Researcher: The binder covers a largely helical surface of L-2-amino-thiazoline-4-carboxylic acid hydrolase from Lachnospiraceae, where charged and hydrophobic side chains lie close together. It is a 63-residue minibinder.

Target sequence: MSEERMGNERETQINRNAIGHRAAWMGLIYEEAVKAGMDIEDVMRKAIAKRGEKDGEKFRARCEDTSDLSSFREVFLDDLGMSTFDMEVDECTADDLKIQFHYCPLLAAWKDLGMDDGQCAKLCDIAMDGDRNIASAMGLKFDLNGAIAEGCATCRLHFHK

Starting binder: SSPAAREKARDKFYDLLEELVANGTGPADAQAALTQLLRDNPALADDEPEVRDLTDKIFNPPY

Predicted starting complex, target first:
């Protein structure tokens, strides 16, 4: 084990597997709903938005100063999360938090299921309703400026006032 | 406790987490399983806050 502050490799892989397990269920449910002629996207977005709102309320409650995005960063990003998504923080000021994800365990799980590029991009955008609603609960705006599922090198997330 | 006993007990903790993930275990059940592991492995007593926090992050993630 390294003396580094990042989460250890085993913990990272366990968390990636946990996320991948949940993502696989999400993907399979989506595929079966489409086969059954169901338009499940709105239902999925509502469910994920509820989870994002609850998570955002927890983050807001933990923030020392909700008007300062450096305070949000401290509660939103931890070593496990950063190692799991191979995150890089490009900017963190009172007004802006910009993050790149170099790896997405959800996308990896959908690709392992054999889902096509269009389905992966759709599921990725649906999953981002979680982050959109975390932002809303914090009173922040959120932009997704690129995603690996859409062919970009990284996912580019921007939380701002 | 000895470093060797602590290392062995930590391996059991990671083994438990891997099993719980594979089984699709929910957060309350994961914490209950961890509580039993801690009872069975006193070498982890000083690690309890860390291992409970890690378990919560994996099984009850904020996203």
């Amino acid at each position: 084990m390294s003396e580094e502050r990042m989460g250890n490799e085993r913990e990272t892989q366990i968390n990636r597997n946990a996320i991948g397990h949940r993502a696989a269920w999400m993907g399979l449910i989506y595929e079966e709903a489409v086969k059954a002629g169901m338009d499940i996207e709105d239902v999925m977005r509502k469910a994920i938005a509820k989870r994002g709102e609850k998570d955002g309320e927890k983050f807001r409650a933990r923030c020392e100063d909700t008007s300062d995005l450096s305070s949000f960063r401290e509660v939103f990003l931890d070593d496990l999360g950063m190692s799991t998504f191979d995150m890089e923080v490009d900017e963190c000021t009172a007004d802006d938090l910009k993050i790149q994800f170099h790896y997405c365990p959800l996308l990896a799980a959908w690709k392992d299921l054999g889902m096509d590029d269009g389905q992966c991009a759709k599921l990725c955008d649906i999953a981002m309703d979680g982050d959109r609603n975390i932002a809303s609960a914090m009173g922040l705006k959120f932009d997704l400026n690129g995603a690996i599922a859409e062919g970009c090198a990284t996912c580019r997330l921007h939380f701002h006032k | 406790s000895s470093p060797a006993a602590r290392e062995k007990a930590r391996d059991k903790f990671y083994d438990l987490l891997e099993e719980l993930v594979a089984n699709g275990t929910g957060p309350a059940d994961a914490q209950a399983a961890l509580t039993q592991l801690l009872r069975d492995n006193p070498a982890l007593a000083d690690d309890e806050p860390e291992v409970r926090d890690l378990t919560d992050k994996i099984f009850n993630p904020p996203y």

Modeller: All the structures and effects here are model predictions, with no experimental test behind them. Each variant is compared with the baseline, the best design up to that point.

Researcher: Take E19V, L37F and Y63F together. Binder Glu19 and Leu37 have no steady target contact, while the terminal Tyr63 only grazes residues such as target Phe76 and Phe85.

Modeller: This is a better predicted binder and becomes the baseline. Phe63 rests against target Leu106, Val19 and Phe37 make no steady contact, and binder Tyr14 loses a hydrogen bond to target Asn8. The new packing may help, but the three effects cannot be separated.

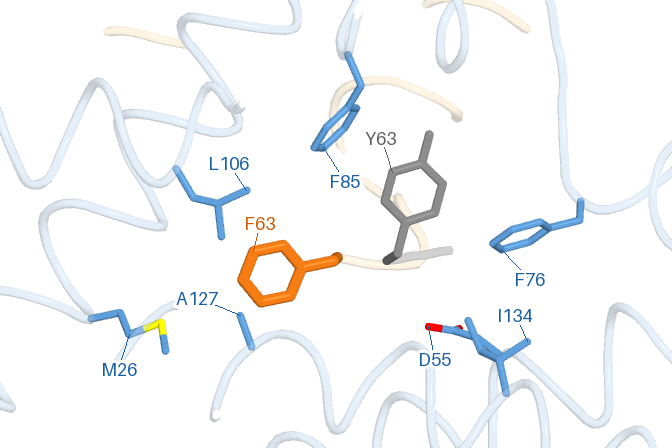
Y63F near target Phe76, Phe85 and Leu106, with the old side chain gray, the new one orange and target residues blue. The close-ups each come from a single predicted structure, whose polar contacts are dashed; only those that persist from model to model count as bonds in the text.

Researcher: What about P61I? Pro61, in the binder's tail, lies against target Arg22 and makes a backbone hydrogen bond to target Arg51.

Modeller: Predicted binding is about the same, so proline stays. Ile61 makes a backbone hydrogen bond to target Arg22 instead, apparently an even trade.

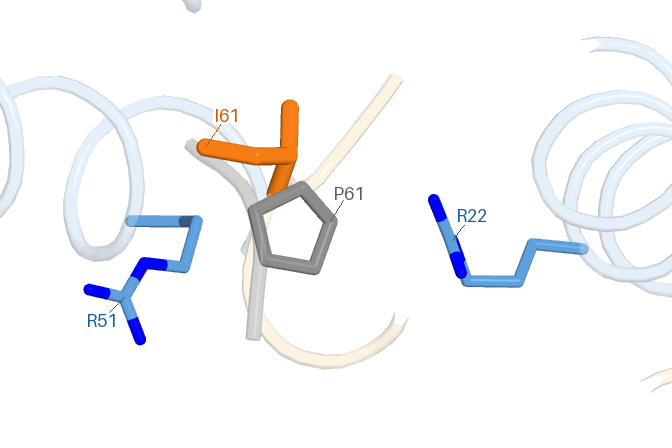
P61I with target Arg22 and Arg51.

Researcher: E7R reverses a charge in the binder's first helix, where Glu7 has no lasting target contact.

Modeller: The prediction hardly moves, and the baseline stands. Arg7 forms a salt bridge with target Glu3, but an exposed pair at the rim may gain little over contact with water.

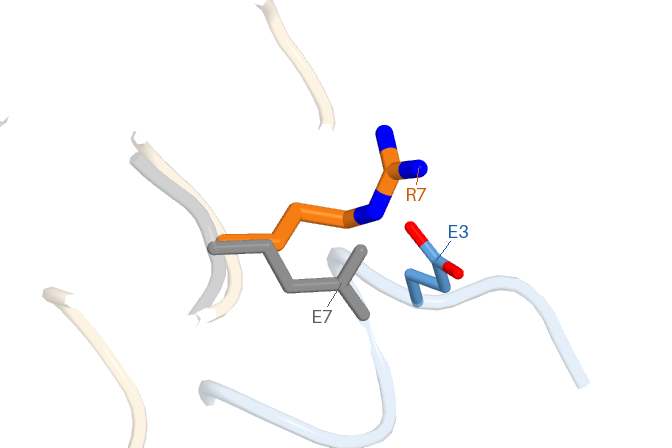
E7R with target Glu3.

Researcher: And G24V? Gly24, in the loop after that helix, just brushes target His21.

Modeller: The variant is predicted to bind more weakly and is dropped. Val24 does pack against target His21, so the cost may lie in the loop, where glycine allows backbone angles that valine resists.

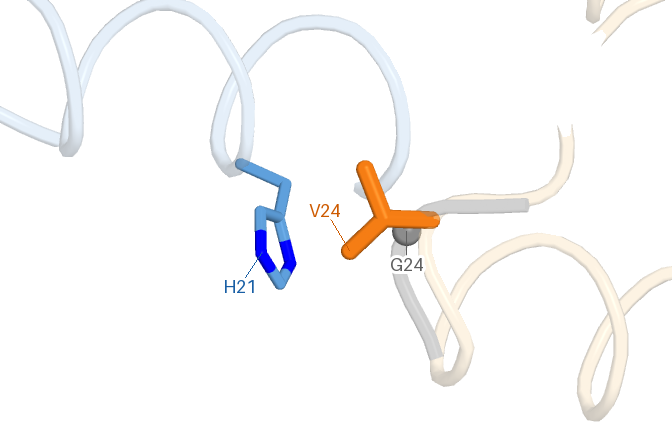
G24V with target His21.

Researcher: Consider E7A, L17F and P61Q. Binder Glu7 is free of steady contact, Leu17 sits on target Ile14, and Pro61 meets target Arg22 and Arg51.

Modeller: That is a much poorer predicted binder, so none is kept. Phe17 still touches target Ile14, and Gln61 reaches target Asn15 and Ile19, while binder Leu54 leaves target Leu80. The larger side chains may shift the fit, though no single culprit is clear.

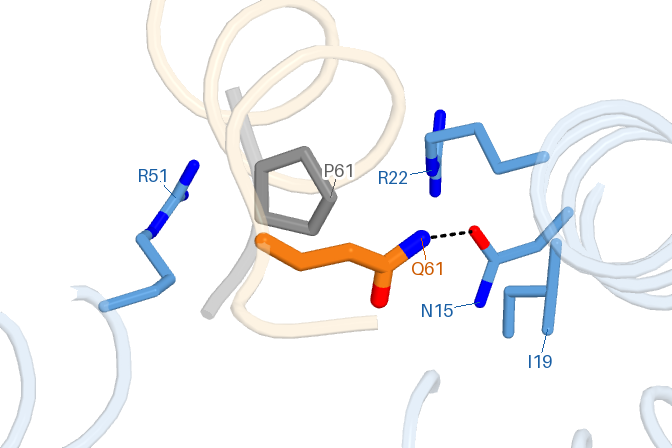
P61Q with target Asn15, Ile19, Arg22 and Arg51.

Researcher: D11E lengthens binder Asp11, which only just reaches target Arg10.

Modeller: Predicted binding is essentially unchanged, and aspartate stays. Glu11 gains a salt bridge to target Arg10, perhaps a redundant one, since binder Asp15 and Glu18 already pair with that arginine.

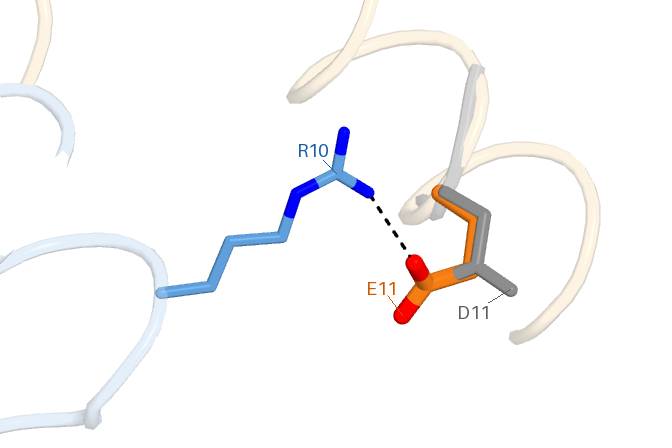
D11E with target Arg10.

Researcher: How do Y14K, D15E and F63M fare? Binder Tyr14 lies across target Gly7, Arg10, Glu11 and Ile14, hydrogen bonding to that glutamate. Binder Asp15 pairs with target Arg10, and Phe63 touches target Leu106.

Modeller: They are predicted to bind far more weakly and are discarded. Lys14 forms a salt bridge with target Glu11 but no longer covers target Gly7 or Ile14. Binder Glu15 loses the salt bridge, and Met63 moves to target Ile48 and Arg51. Losing two aromatic rings is a plausible cause.

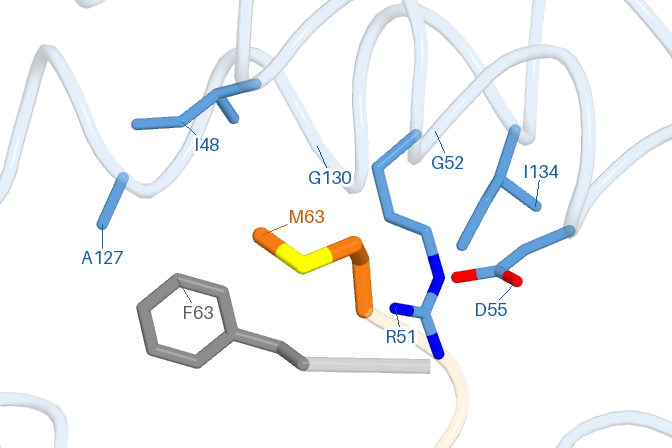
F63M with target Ile48, Arg51 and Asp55.

Researcher: Now K57R, N60D and F63Y. In the binder's third helix, Lys57 pairs with target Asp78 and Asn60 skims target Arg51. Phe63 is still on target Leu106.

Modeller: The combination is predicted to bind more tightly, making it the new baseline. Arg57 keeps the salt bridge, Asp60 stays only lightly in touch with target Arg51, and the restored Tyr63 packs against target Phe59 and Phe76. Aromatic packing and an acid near the arginine could both contribute.

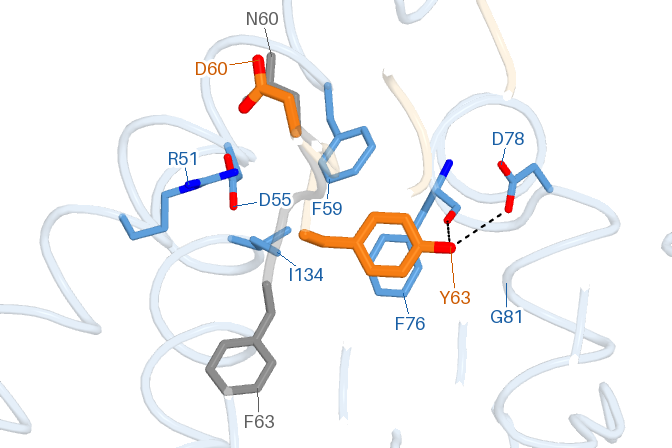
F63Y and N60D with target Arg51, Phe59 and Phe76.

Researcher: What happens with D11S, L54M and R57W? Binder Asp11 has a backbone hydrogen bond with target Arg10, Leu54 touches target Glu11, and Arg57 pairs with target Asp78.

Modeller: We get a much poorer predicted binder and keep the baseline. Ser11 and Met54 preserve their contacts. Trp57 spreads over target Asn15, Ile19, Leu80 and Gly81, but has only a hydrogen bond to target Asp78. Binder Ile58 also leaves target Ile14, suggesting that the bulky ring may disturb its neighbours.

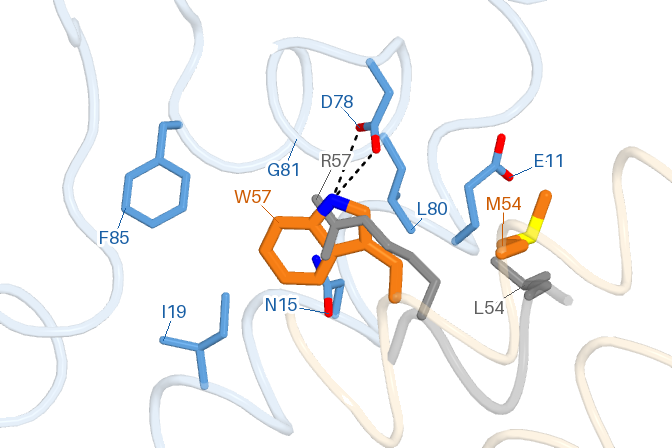
R57W and L54M with target Glu11, Ile19, Asp78 and Leu80.

Researcher: P61G removes the ring that rests on target Arg22, at the position whose backbone bonds to target Arg51.

Modeller: It is a better predicted binder, and glycine joins the baseline. Gly61 keeps the bond to target Arg51, and binder Asp60 adds another through its backbone. Tyr63 now packs on target Ile19 and makes a backbone hydrogen bond to target Arg22. Glycine's freedom probably lets the tail settle more closely.

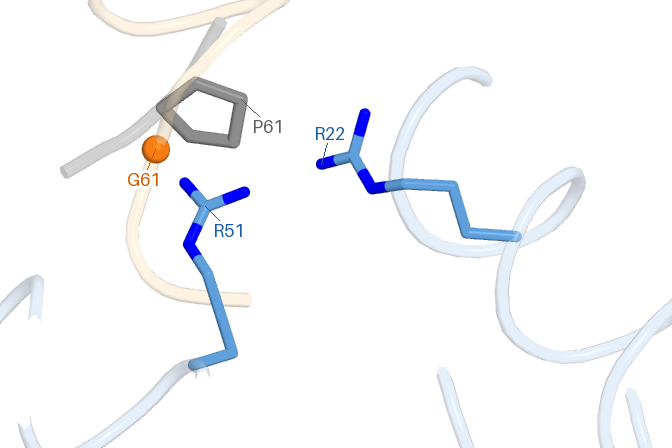
P61G with target Arg22 and Arg51.

Researcher: D11T, E18V and D60Q replace three binder acids. Asp11 grazes target Arg10, Glu18 pairs with it and touches target Ile14, and Asp60 holds target Arg51 by a salt bridge and a backbone bond.

Modeller: This variant is predicted to bind more weakly and is set aside. Val18 keeps the packing and Gln60 the backbone bond, but both salt bridges disappear. That likely explains the decline, as Thr11 changes little at the interface.

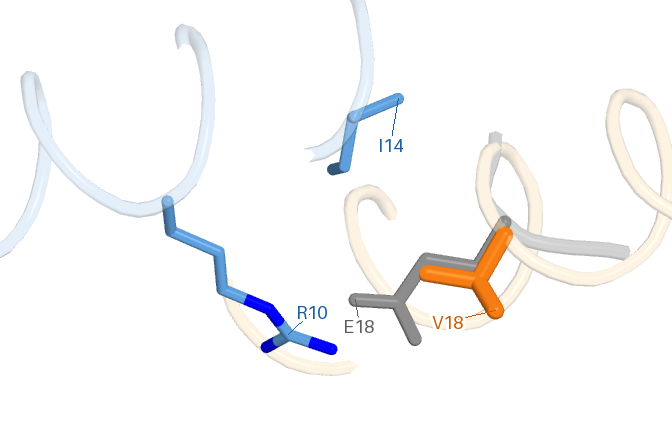
E18V with target Arg10 and Ile14.

Researcher: Then R10Y, L17M and G61N? Binder Arg10 pairs with target Glu11, Leu17 rests on target Ile14, and Gly61 bonds to target Arg51.

Modeller: Together they make a far poorer predicted binder, and none carries forward. Tyr10 loses the salt bridge, while Met17 keeps its contact. Asn61 adds a hydrogen bond to target Arg22, but binder Asp60 loses its backbone bond to target Arg51. A rearranged tail may be partly responsible.

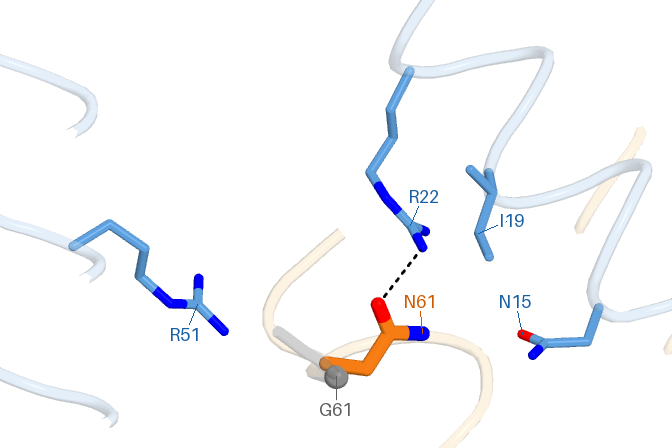
G61N with target Asn15, Ile19, Arg22 and Arg51.

Researcher: What does E18R do alone? Binder Glu18 pairs with target Arg10 and lies against target Ile14.

Modeller: It is predicted to bind more weakly, so glutamate stays. Arg18 still touches target Ile14 but puts positive charge beside target Arg10. Binder Asp15 loses its salt bridge there, though Asp11 gains one. With the valine variant, this suggests that the position needs an acid as well as packing.

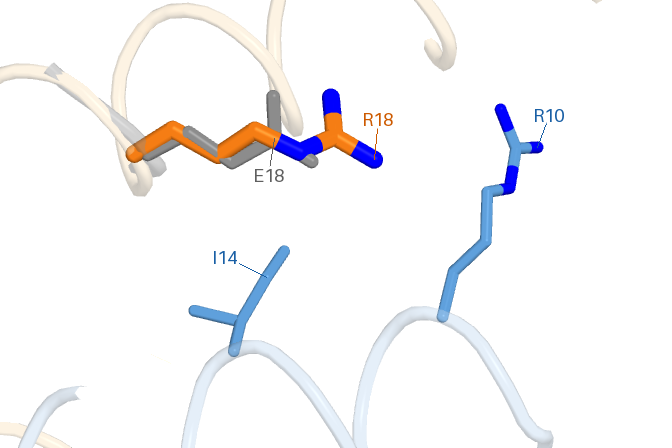
E18R with target Arg10 and Ile14.

Researcher: A22S adds a hydroxyl to binder Ala22, which is in marginal contact with target His21.

Modeller: There is no appreciable change in predicted binding, and alanine remains. Ser22 is just as peripheral, so the hydroxyl seems to have little to offer.

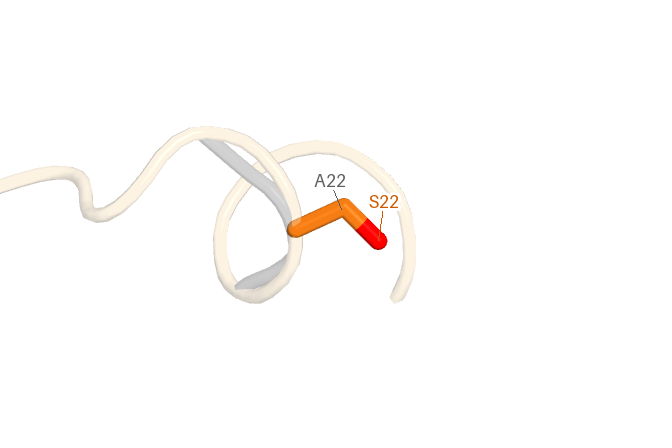
A22S, with no target residue close enough to be drawn.

Researcher: And R10Q, where binder Arg10 has its salt bridge to target Glu11?

Modeller: The two are about level in predicted binding, so the baseline holds. Gln10 has no steady target contact, which implies the bridge is dispensable. Its loss alone is therefore unlikely to explain the variant containing R10Y.

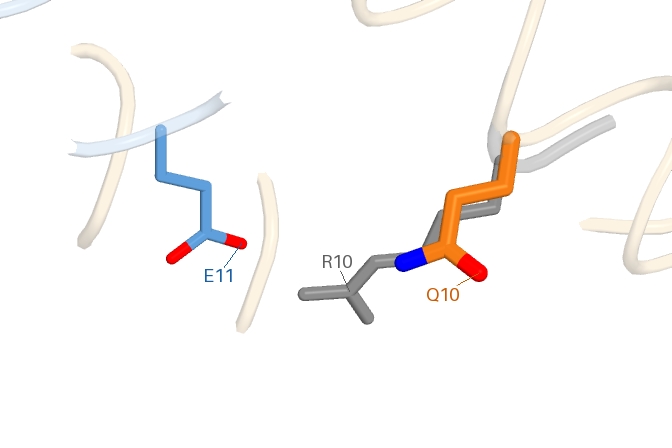
R10Q with target Glu11.

Researcher: Y14S, G24S and D60S introduce three serines. Binder Tyr14 covers target Arg10, Glu11 and Ile14, Gly24 brushes target His21, and Asp60 pairs with target Arg51.

Modeller: The design is predicted to bind much more weakly and is not kept. Ser14 touches only target Arg10, and Ser60 retains the backbone bond without the salt bridge. Ser24 gains a hydrogen bond to target His21, but may strain the loop. Any of the three could contribute.

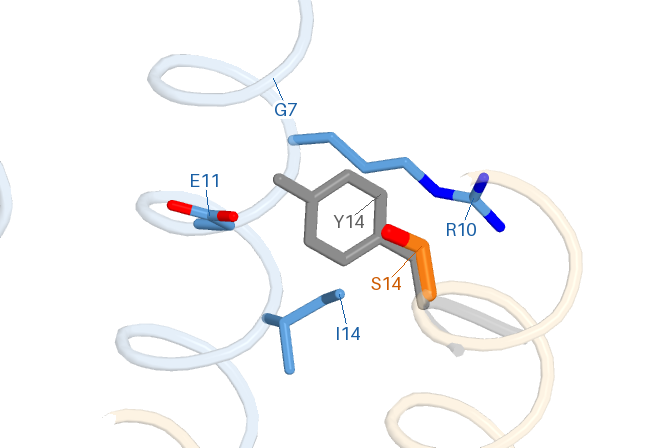
Y14S with target Gly7, Arg10, Glu11 and Ile14.

Researcher: What of Y14F, R57E and F59Y? Binder Tyr14 hydrogen bonds to target Glu11, Arg57 pairs with target Asp78 near the like-charged target Arg62, and binder Phe59 skims target Arg22.

Modeller: This is a much poorer predicted binder, leaving the baseline in place. Phe14 keeps the packing without the hydrogen bond, and Tyr59 only grazes target Arg51. Glu57 faces the negative target Asp78, and binder Asp60 loses both bonds to target Arg51. Repulsion is a likely factor, so the missing hydroxyl's cost is uncertain.

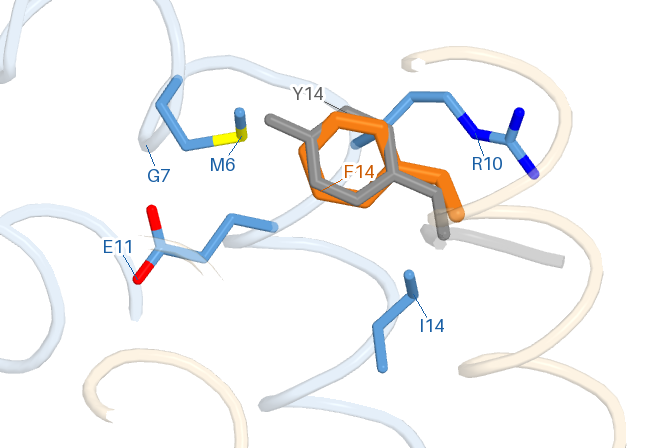
Y14F with target Met6, Arg10, Glu11 and Ile14.

Researcher: D15Y replaces binder Asp15, a salt-bridge partner of target Arg10.

Modeller: Predicted binding stays much the same, and the substitution is not adopted. Tyr15 hardly reaches target Arg10, but binder Asp11 takes over the salt bridge, which probably compensates.

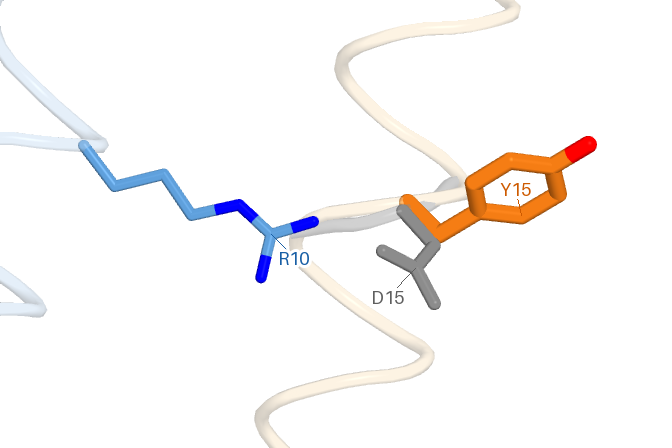
D15Y with target Arg10.

Researcher: How about Q31M, R57K and Y63F? Binder Gln31 has no steady contact and Arg57 pairs with target Asp78. Tyr63 packs on target Ile19, Phe85 and Asp131, hydrogen bonding to that aspartate.

Modeller: The variant is roughly an equal predicted binder, so the baseline is retained. Met31 makes no steady contact and Lys57 preserves the salt bridge. Phe63 loses the bond to target Asp131 but packs on target Ile19, Phe76 and Phe85. Either base and either ring appears acceptable.

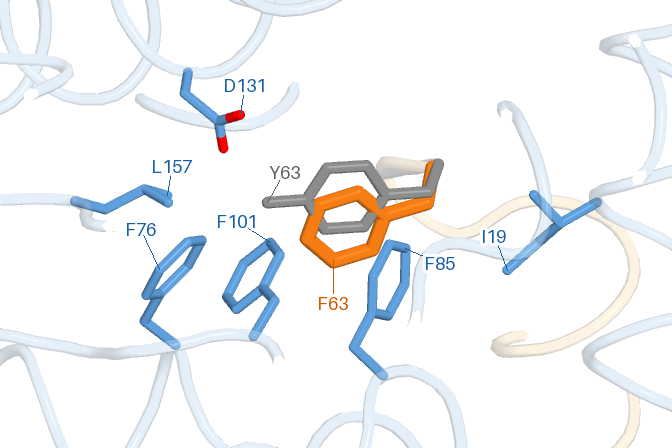
Y63F with target Ile19, Phe76, Phe85 and Asp131.

Researcher: Which design comes out best overall?

Modeller: The baseline carrying E19V, L37F, K57R, N60D and P61G, with Tyr63 restored. It is a far better predicted binder than the start, and its interface is modelled with confidence.

Final binder: SSPAAREKARDKFYDLLEVLVANGTGPADAQAALTQFLRDNPALADDEPEVRDLTDRIFDGPY

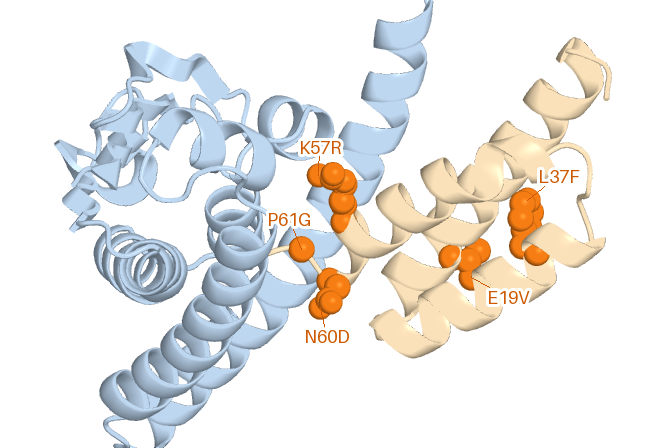
The whole final complex, target pale blue and binder pale orange, with side chains that differ from the start as orange spheres.

Researcher: So what does this target want from a binder?

Modeller: Along the binder's first helix, the predictions favor Tyr14 across target Arg10, Glu11 and Ile14, Leu17 on target Ile14, and an acid at 18 facing target Arg10. At the other end, they favor lysine or arginine at 57 for target Asp78, aspartate at 60 for target Arg51, a flexible glycine at 61, and an aromatic ring at 63 against target Ile19 and Phe85. Binder Val21, Leu54, Ile58 and Pro62 supply further packing.

The evidence is clearest for Glu18 and Gly61, and for keeping Gly24 in the loop, since each is changed alone. The other preferences rest on combined substitutions. The predictions argue against placing like charges opposite target Arg10 or Asp78, removing the ring at 14, or adding bulk at 17, 24 or 57. Extra salt bridges at the rim bring no clear predicted gain.